The target is a 3-hydroxyacyl-ACP dehydratase from Cytophagales, possibly just one domain of it: MLQHNFYRIVTKDLTPTSARAVITLDASHRIFDGHFPGQPVVPGVCMMQIVREFVEQGVGAPLQITTADNMKFLSILNPTEHGEVVVTVSYTLTDGLYIVDGSLSAGAVIFFKFKGTLSPAA

The starting binder is a nanobody (VHH): QVQLAETGGGLVQPGGARTLSCAASESISSFWILGWYRQAPGKPRELVAEILSDGLKVYGDSLKGRFTISRDNAANTVNLQMNNLAPEDTALYYCNALQERGSRFYQYWGQGTQVTVSS

Folding the sequences together gives this model.
């Protein structure tokens, strides 16, 4: 779980079918402790996991990704350039699967968009 | 400290194919995420592909199914097969790894290998 280790929630608004949150990334976080010849980068899989974690909070149960119909990695998220990130997710239960849309953004910059399905972790 | 070394770059004609390989100084099974990023001149770095320790693969949106990431545990490499290359694929390609040790995450980068697609 990346919450409390990789990011912290500043605000969170949940409904039965959605969540919107502002999170902070710690640019000094140990994910960036290795030898690094360039700028630090939040891995794409970490952005996907953040979306899953917010859906889990809204659903109240652990989930796994069943399909990722469309994942768009539109901009590199450098934690030193963006201190706050907006996470938005929506989810609807259909035939035992959660149909999910999610995104991470800061201002006009969109880092990641996700469309797919999640299911209860077995 | 982990070292990543890319090979396989060079000059390629449009429509051509190339395989990039990234060798790691530790077993690749010790990394949660292995991947490839690229940076074209004057553009920001972008995701090309990532592979998780369980085999799940993720690709950048602009690749349209032309690239395949894979692990080779015997060779201790993560590979990027690139097909149907076009001038827009010209970039410096970087190997990337994310490792969890205890409660800490560590990110490593290679020095990059240049792929140039020219007519």
């Amino acid at each position: 779980m990346l919450q409390h280790n990789f990011y912290r929630i500043v605000t969170k608004d949940l409904t039965p079918t959605s969540a919107r949150a502002v999170i902070t990334l710690d640019a000094s976080h140990r994910i960036f402790d290795g030898h690094f010849p360039g700028q630090p980068v939040v891995p794409g899989v970490c952005m996907m996991q953040i979306v899953r974690e917010f859906v889990e909070q809204g659903v109240g149960a652990p989930l796994q990704i069943t399909t990722a119909d469309n994942m768009k990695f539109l901009s590199i998220l450098n934690p030193t350039e963006h201190g706050e990130v907006v996470v938005t997710v929506s989810y609807t239960l259909t035939d035992g699967l959660y149909i999910v849309d999610g995104s991470l953004s800061a201002g006009a910059v969109i880092f990641f968009k996700f469309k797919g399905t999640l299911s209860p972790a077995a | 400290q982990v070292q990543l070394a890319e090979t396989g770059g060079g000059l390629v004609q449009p429509g051509g194919a190339r395989t990039l390989s990234c060798a790691a100084s530790e077993s690749i099974s010790s990394f949660w995420i292995l991947g490839w990023y690229r940076q074209a001149p004057g553009k920001p770095r972008e995701l090309v592909a990532e592979i998780l320790s369980d085999g799940l693969k993720v690709y950048g949106d602009s690749l349209k199914g032309r690239f395949t990431i894979s692990r080779d545990n015997a060779a201790n490499t993560v590979n990027l097969q690139m097909n149907n290359l076009a001038p827009e694929d010209t970039a410096l390609y970087y190997c990337n790894a994310l490792q969890e040790r205890g409660s800490r995450f560590y990110q490593y980068w290679g020095q990059g290998t240049q792929v140039t697609v020219s007519s």

Residues are numbered sequentially along each chain, not by an antibody scheme. Every structure and outcome here is computed rather than measured.

The site includes the target's loops around Ile31, Phe36 and Val41, a helical stretch beginning at Gly44, and a strand carrying Met71 and Phe73. The binder's CDR2 lies by the helix and strand, its CDR3 follows the Ile31 loop, and its CDR1 and framework add further contacts. Each variant is built on the incumbent, the best design so far, and compared with it.

The first variant changes glutamate 50 to histidine in CDR2. The glutamate rests against target Val45 and hydrogen-bonds to the backbone of Gly44 and Val45. The complex is predicted to be looser than the incumbent's, and no reliable pose emerges. Backbone NH groups at the start of a helix welcome a carboxylate, which histidine probably imitates poorly.

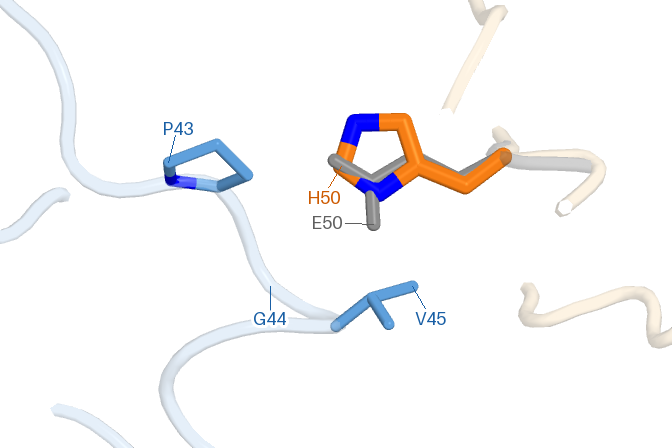
Glutamate 50 to histidine, overlaid on the incumbent's pose by target Gly44 and Val45, with the old side chain gray, the new one orange and target residues blue. Throughout, dashed lines are the polar contacts of just the one model drawn; only those that persist from model to model count as bonds in the text.

Next come leucine 98 to valine, phenylalanine 105 to tyrosine and tyrosine 108 to histidine, all in CDR3. Leu98 contacts target Ile31, Phe105 contacts target Leu2 and Ile31 and shares a backbone hydrogen bond with the latter, and Tyr108 grazes target Gly34 and His35. Predicted binding goes down. With no dependable pose, the loss cannot be traced to one substitution.

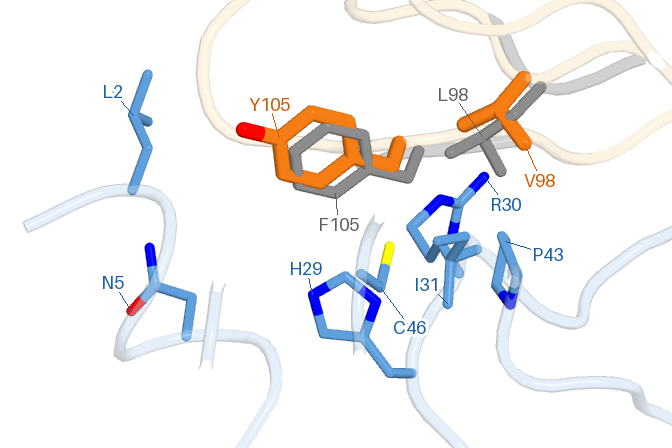
Leucine 98 to valine and phenylalanine 105 to tyrosine near target Leu2, Ile31 and Pro43.

Leucine 56 to phenylalanine alters a CDR2 residue that only brushes target Met48. This raises predicted affinity greatly, and the variant becomes the incumbent. Phe56 sits firmly against Met48, and binder Gln107 gains contact with target Phe32, although binder Phe105 loses its backbone bond. The larger ring likely covers hydrophobic surface that leucine could hardly reach.

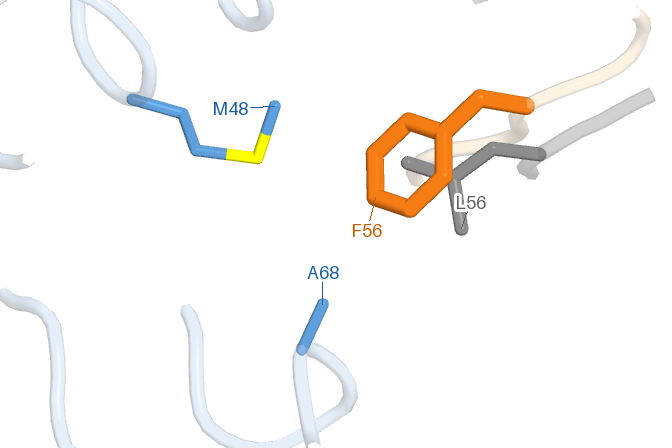
Leucine 56 to phenylalanine beside target Met48 and Ala68.

The next variant combines glutamate 50 to serine, tyrosine 59 to phenylalanine and phenylalanine 105 to alanine. Glu50 makes its backbone bonds, Tyr59 skims target Phe73, and Phe105 now lies against target Asn5, Phe6 and Ile31. The binder is predicted to be far looser and finds no convincing pose. Losing either the carboxylate or the ring at 105 could be responsible.

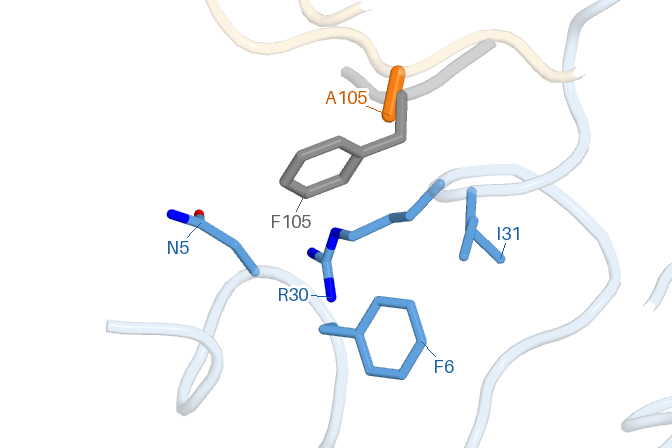
Phenylalanine 105 to alanine, overlaid on the incumbent's pose near target Asn5, Phe6 and Ile31.

Glutamate 50 to tyrosine and leucine 52 to glutamine replace two residues touching target Val45, the first also meeting Pro43. The pair strongly disfavors binding in the model, leaving the pose uncertain. Tyrosine may be too bulky for the glutamate's niche, and glutamine puts a polar group beside a hydrophobic one.

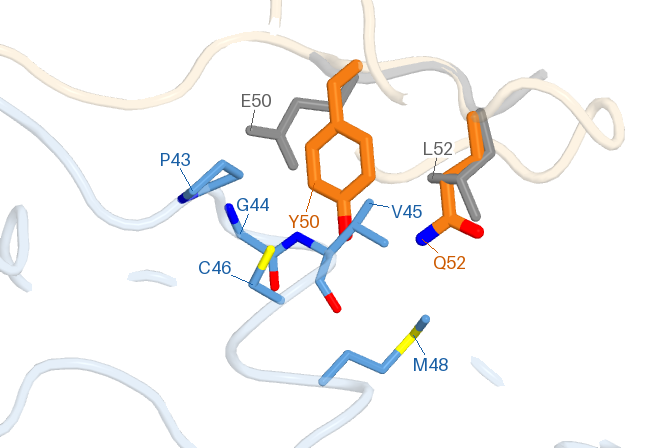
Glutamate 50 to tyrosine and leucine 52 to glutamine, overlaid on the incumbent's pose around target Pro43 and Val45.

Another variant carries phenylalanine 56 to glycine, tyrosine 59 to serine and leucine 98 to isoleucine. Phe56 covers target Met48, while Tyr59 lightly touches target Phe73 and Leu98 target Pro43 and Cys46. Modeled binding is severely impaired, with no trustworthy pose. Removing the ring at 56 is a plausible cause, though it is not isolated here.

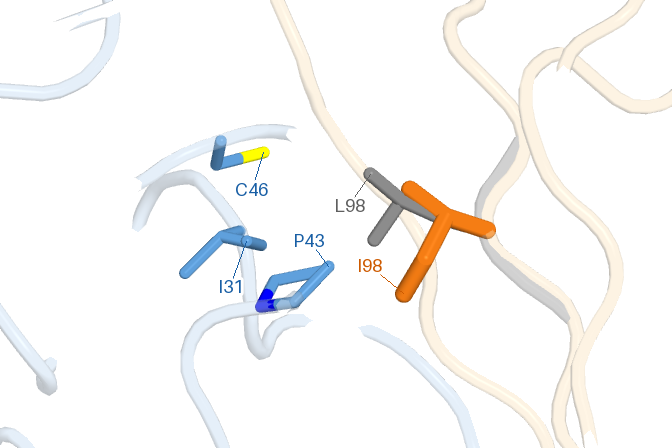
Leucine 98 to isoleucine, overlaid on the incumbent's pose near target Ile31, Pro43 and Cys46.

Glutamine 107 to tyrosine replaces a CDR3 residue that contacts target Phe32 and hydrogen-bonds to the backbone of Val41. The complex is expected to be much looser, and its pose is unresolved. A rigid ring probably cannot fit where the slender amide reaches the backbone.

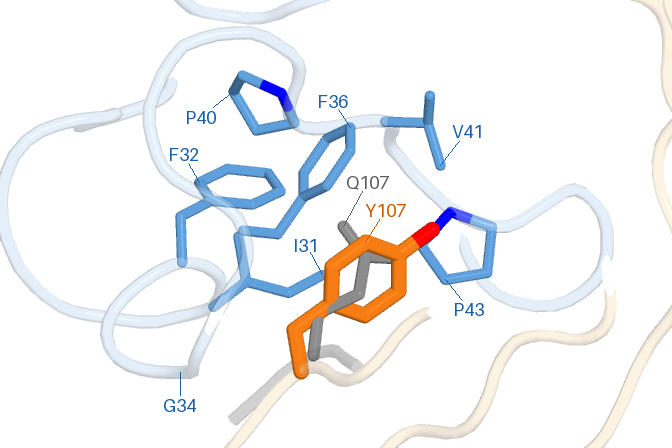
Glutamine 107 to tyrosine, overlaid on the incumbent's pose among target Phe32, Phe36 and Val41.

Asparagine 96 to arginine comes with phenylalanine 105 to leucine and tyrosine 106 to asparagine. Asn96 grazes target Val41, Phe105 rests on target Asn5, Phe6 and Ile31, and Tyr106 skims target Arg30, Ile31 and Asp33. Predicted binding falls steeply, and no pose is reliable. The long arginine could crowd the interface, or CDR3 could miss its two rings.

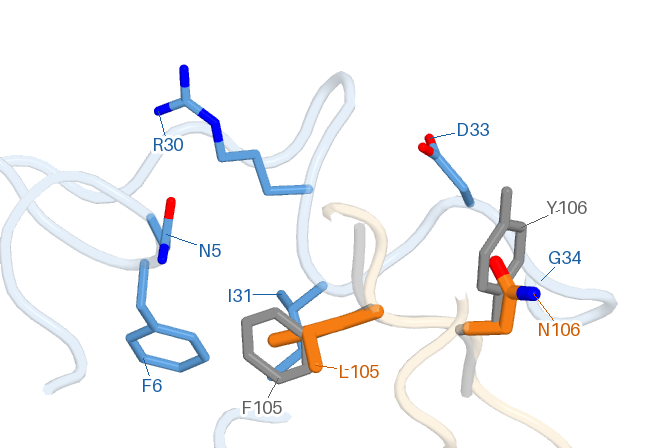
Phenylalanine 105 to leucine and tyrosine 106 to asparagine, overlaid on the incumbent's pose near target Phe6, Ile31 and Asp33.

Glutamate 50 to tyrosine is then paired with phenylalanine 105 to asparagine, changing the contacts at target Gly44 and Val45 and at Phe6 and Ile31. Predicted affinity is far lower, without a credible pose. Losing either the backbone bonds or the hydrophobic cover might suffice.

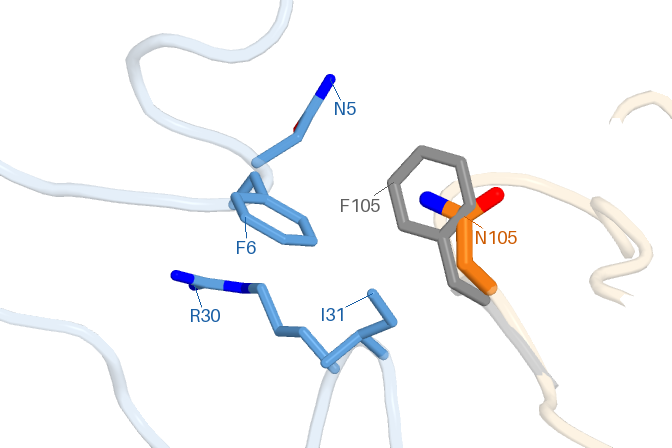
Phenylalanine 105 to asparagine, overlaid on the incumbent's pose by target Asn5, Phe6 and Ile31.

Leucine 52 to alanine and serine 103 to glycine shrink one residue touching target Val45 and another with no stable contact. The binder is predicted to be tighter and becomes the incumbent. Ala52 still meets Val45, and Gly103 brushes target Asn5 and His29. Binder Phe56 extends to target Ile65 and Met71, while binder Gln107 leaves target Phe32. Alanine may let the ring settle in, or glycine may relax CDR3, but the effects cannot be separated.

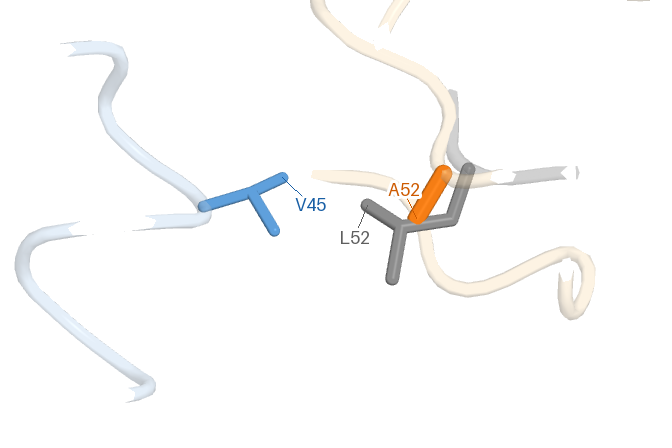
Leucine 52 to alanine beside target Val45.

The following variant has glutamate 50 to tyrosine and tyrosine 108 to arginine. Glu50 bonds to the backbone of target Gly44 and Val45, whereas Tyr108 just reaches target Asp33. The pair strongly disfavors predicted binding, and no firm pose results. Since position 108 is peripheral, the lost carboxylate is the likelier cause.

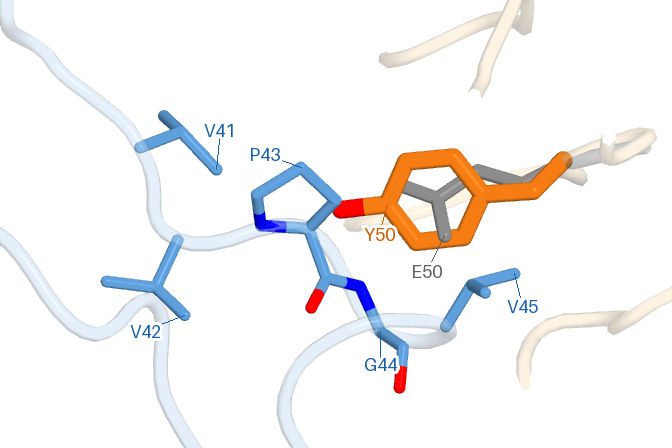
Glutamate 50 to tyrosine, overlaid on the incumbent's pose by target Pro43, Gly44 and Val45.

Isoleucine 33 to valine in CDR1 joins glutamate 50 to tyrosine and arginine 104 to isoleucine. Ile33 contacts target Pro43 and Val45, next to Glu50's backbone bonds, and Arg104 lies near the like-charged target Arg30. Modeled binding is badly impaired, with no dependable pose. Any relief of charge repulsion seems outweighed, probably by the tyrosine at 50.

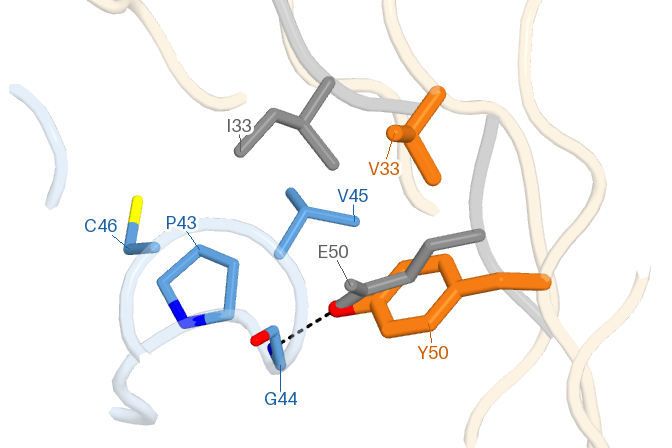
Isoleucine 33 to valine and glutamate 50 to tyrosine, overlaid near target Pro43, Gly44 and Val45.

Isoleucine 33 to valine is next combined with glutamine 99 to arginine. Ile33 touches target Pro43 and Val45, and Gln99 has no consistent partner. The complex is predicted to be about as tight as the incumbent's, so neither is kept. Val33 retains only Val45, and Arg99 finds no partner. Binder Trp32 and Glu50 pick up target Val45, and binder Arg45 reaches target Phe36, perhaps compensating for the smaller side chain.

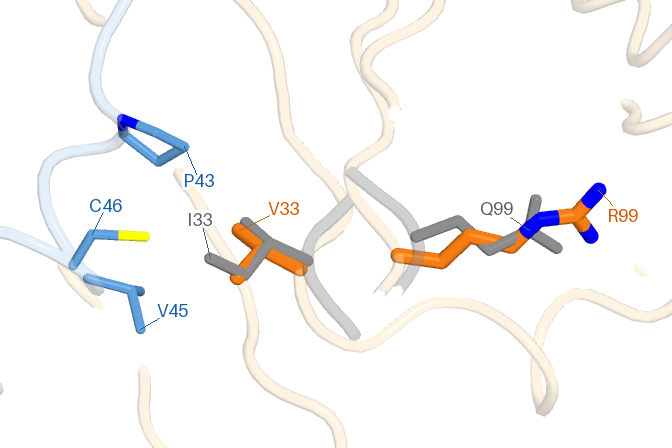
Isoleucine 33 to valine and glutamine 99 to arginine, with target Pro43, Val45 and Cys46.

Next are phenylalanine 56 to leucine, glycine 103 to proline and tyrosine 108 to phenylalanine. Phe56 spans target Met48, Ile65 and Met71, Gly103 brushes target Asn5 and His29, and Tyr108 grazes target Asp33. Predicted binding drops. Leu56 holds only Ile65, Pro103 skims only Asn5, and Phe108 makes no lasting contact. This fits the earlier preference for a ring at 56, though proline may also strain CDR3.

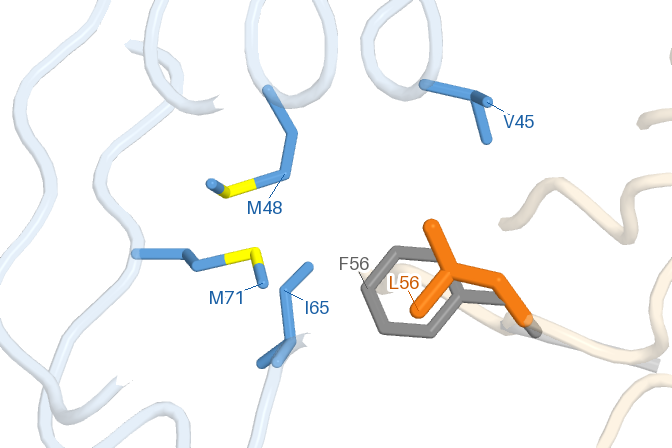
Phenylalanine 56 to leucine among target Met48, Ile65 and Met71.

Tyrosine 106 to histidine changes a residue now resting on target Arg30. Predicted affinity stays near baseline, and the incumbent remains. His106 only brushes target Ile31, while binder Tyr94 gains contact with target Phe36. The Arg30 contact appears dispensable.

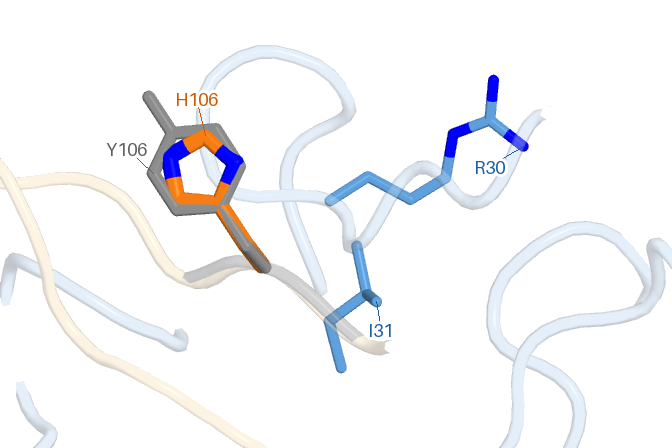
Tyrosine 106 to histidine near target Arg30 and Ile31.

Isoleucine 33 to lysine again alters the contact with target Pro43 and Val45. The binder is predicted to be far looser. Lys33 keeps both contacts, and binder Trp32 and Glu50 add contact with target Val45, so contacts alone do not explain the loss. Burying a positive charge on this hydrophobic patch is a likely cost, consistent with valine being tolerated.

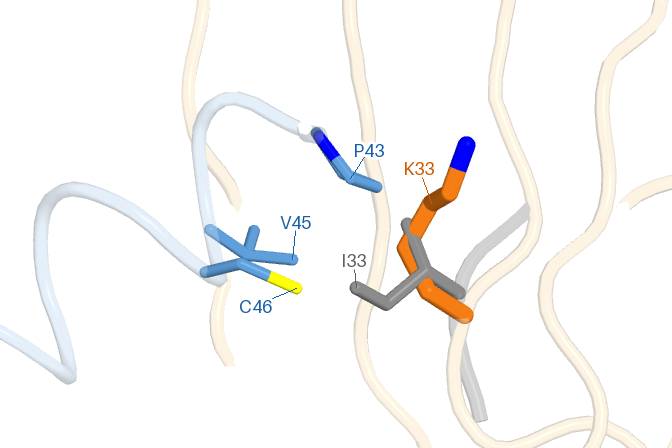
Isoleucine 33 to lysine beside target Pro43, Val45 and Cys46.

Glutamate 50 to aspartate comes with tyrosine 59 to histidine and phenylalanine 105 to tyrosine. Glu50 touches target Pro43 and makes its backbone bonds, and Tyr59 skims target Phe73. Phe105 contacts target Leu2, Asn5, Phe6 and Ile31, and again has its backbone bond to Ile31. Together these favor predicted binding, giving a new incumbent.

Asp50 preserves the hydrogen bonds and fits against target Pro43, Gly44 and Val45. His59 grazes target Met71 and Phe73, and Tyr105 keeps only target Phe6 and Ile31, without the backbone bond. Binder Phe56 trades target Met71 for Val45, binder Val58 gains target Gly44, and binder Trp32 leaves target Gln49. Binder Asp61 swaps a hydrogen bond to the backbone of target Phe73 for one to Asn70. The shorter carboxylate may draw CDR2 closer, though no substitution can be credited alone.

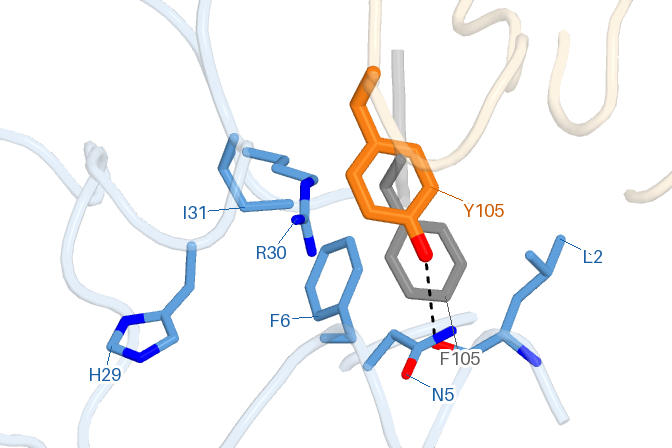
Phenylalanine 105 to tyrosine near target Leu2, Phe6 and Ile31.

This variant is the best overall, with a confidently modeled interface and far better predicted binding than the start. It carries the substitutions to Asp50, Ala52, Phe56, His59, Gly103 and Tyr105: QVQLAETGGGLVQPGGARTLSCAASESISSFWILGWYRQAPGKPRELVADIASDGFKVHGDSLKGRFTISRDNAANTVNLQMNNLAPEDTALYYCNALQERGGRYYQYWGQGTQVTVSS

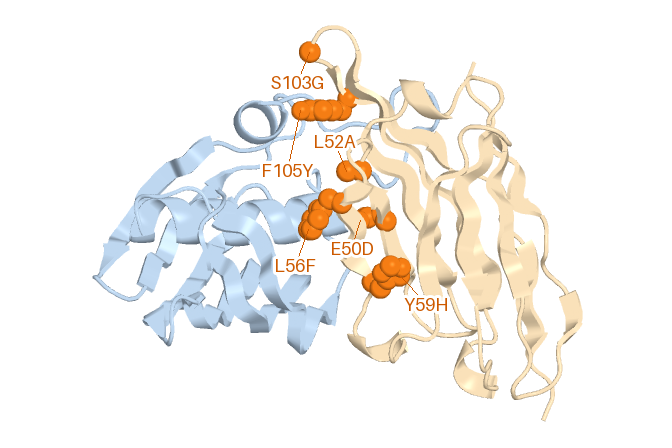
The final complex, with the target pale blue, the binder pale orange and side chains that differ from the start as orange spheres.

For this target, the predictions favor a carboxylate at binder position 50, facing the backbone of target Gly44 and Val45, with aspartate in the best design. Hydrophobic groups surround it: isoleucine or valine at 33 by target Val45, and phenylalanine at 56 over target Met48 and Ile65. In CDR3 they favor glutamine at 107 for the target's Val41 backbone and, less certainly, an aromatic ring at 105 against target Phe6 and Ile31. Small residues at 52 and 103 help as a pair, while 99 and 106 appear tolerant. Binder Trp32, Tyr37, Leu47, Val58, Asp61 and Trp109 also carry the interface but were never varied. The predictions argue against removing the carboxylate at 50, shrinking the ring at 56, placing lysine at 33 or putting tyrosine at 107.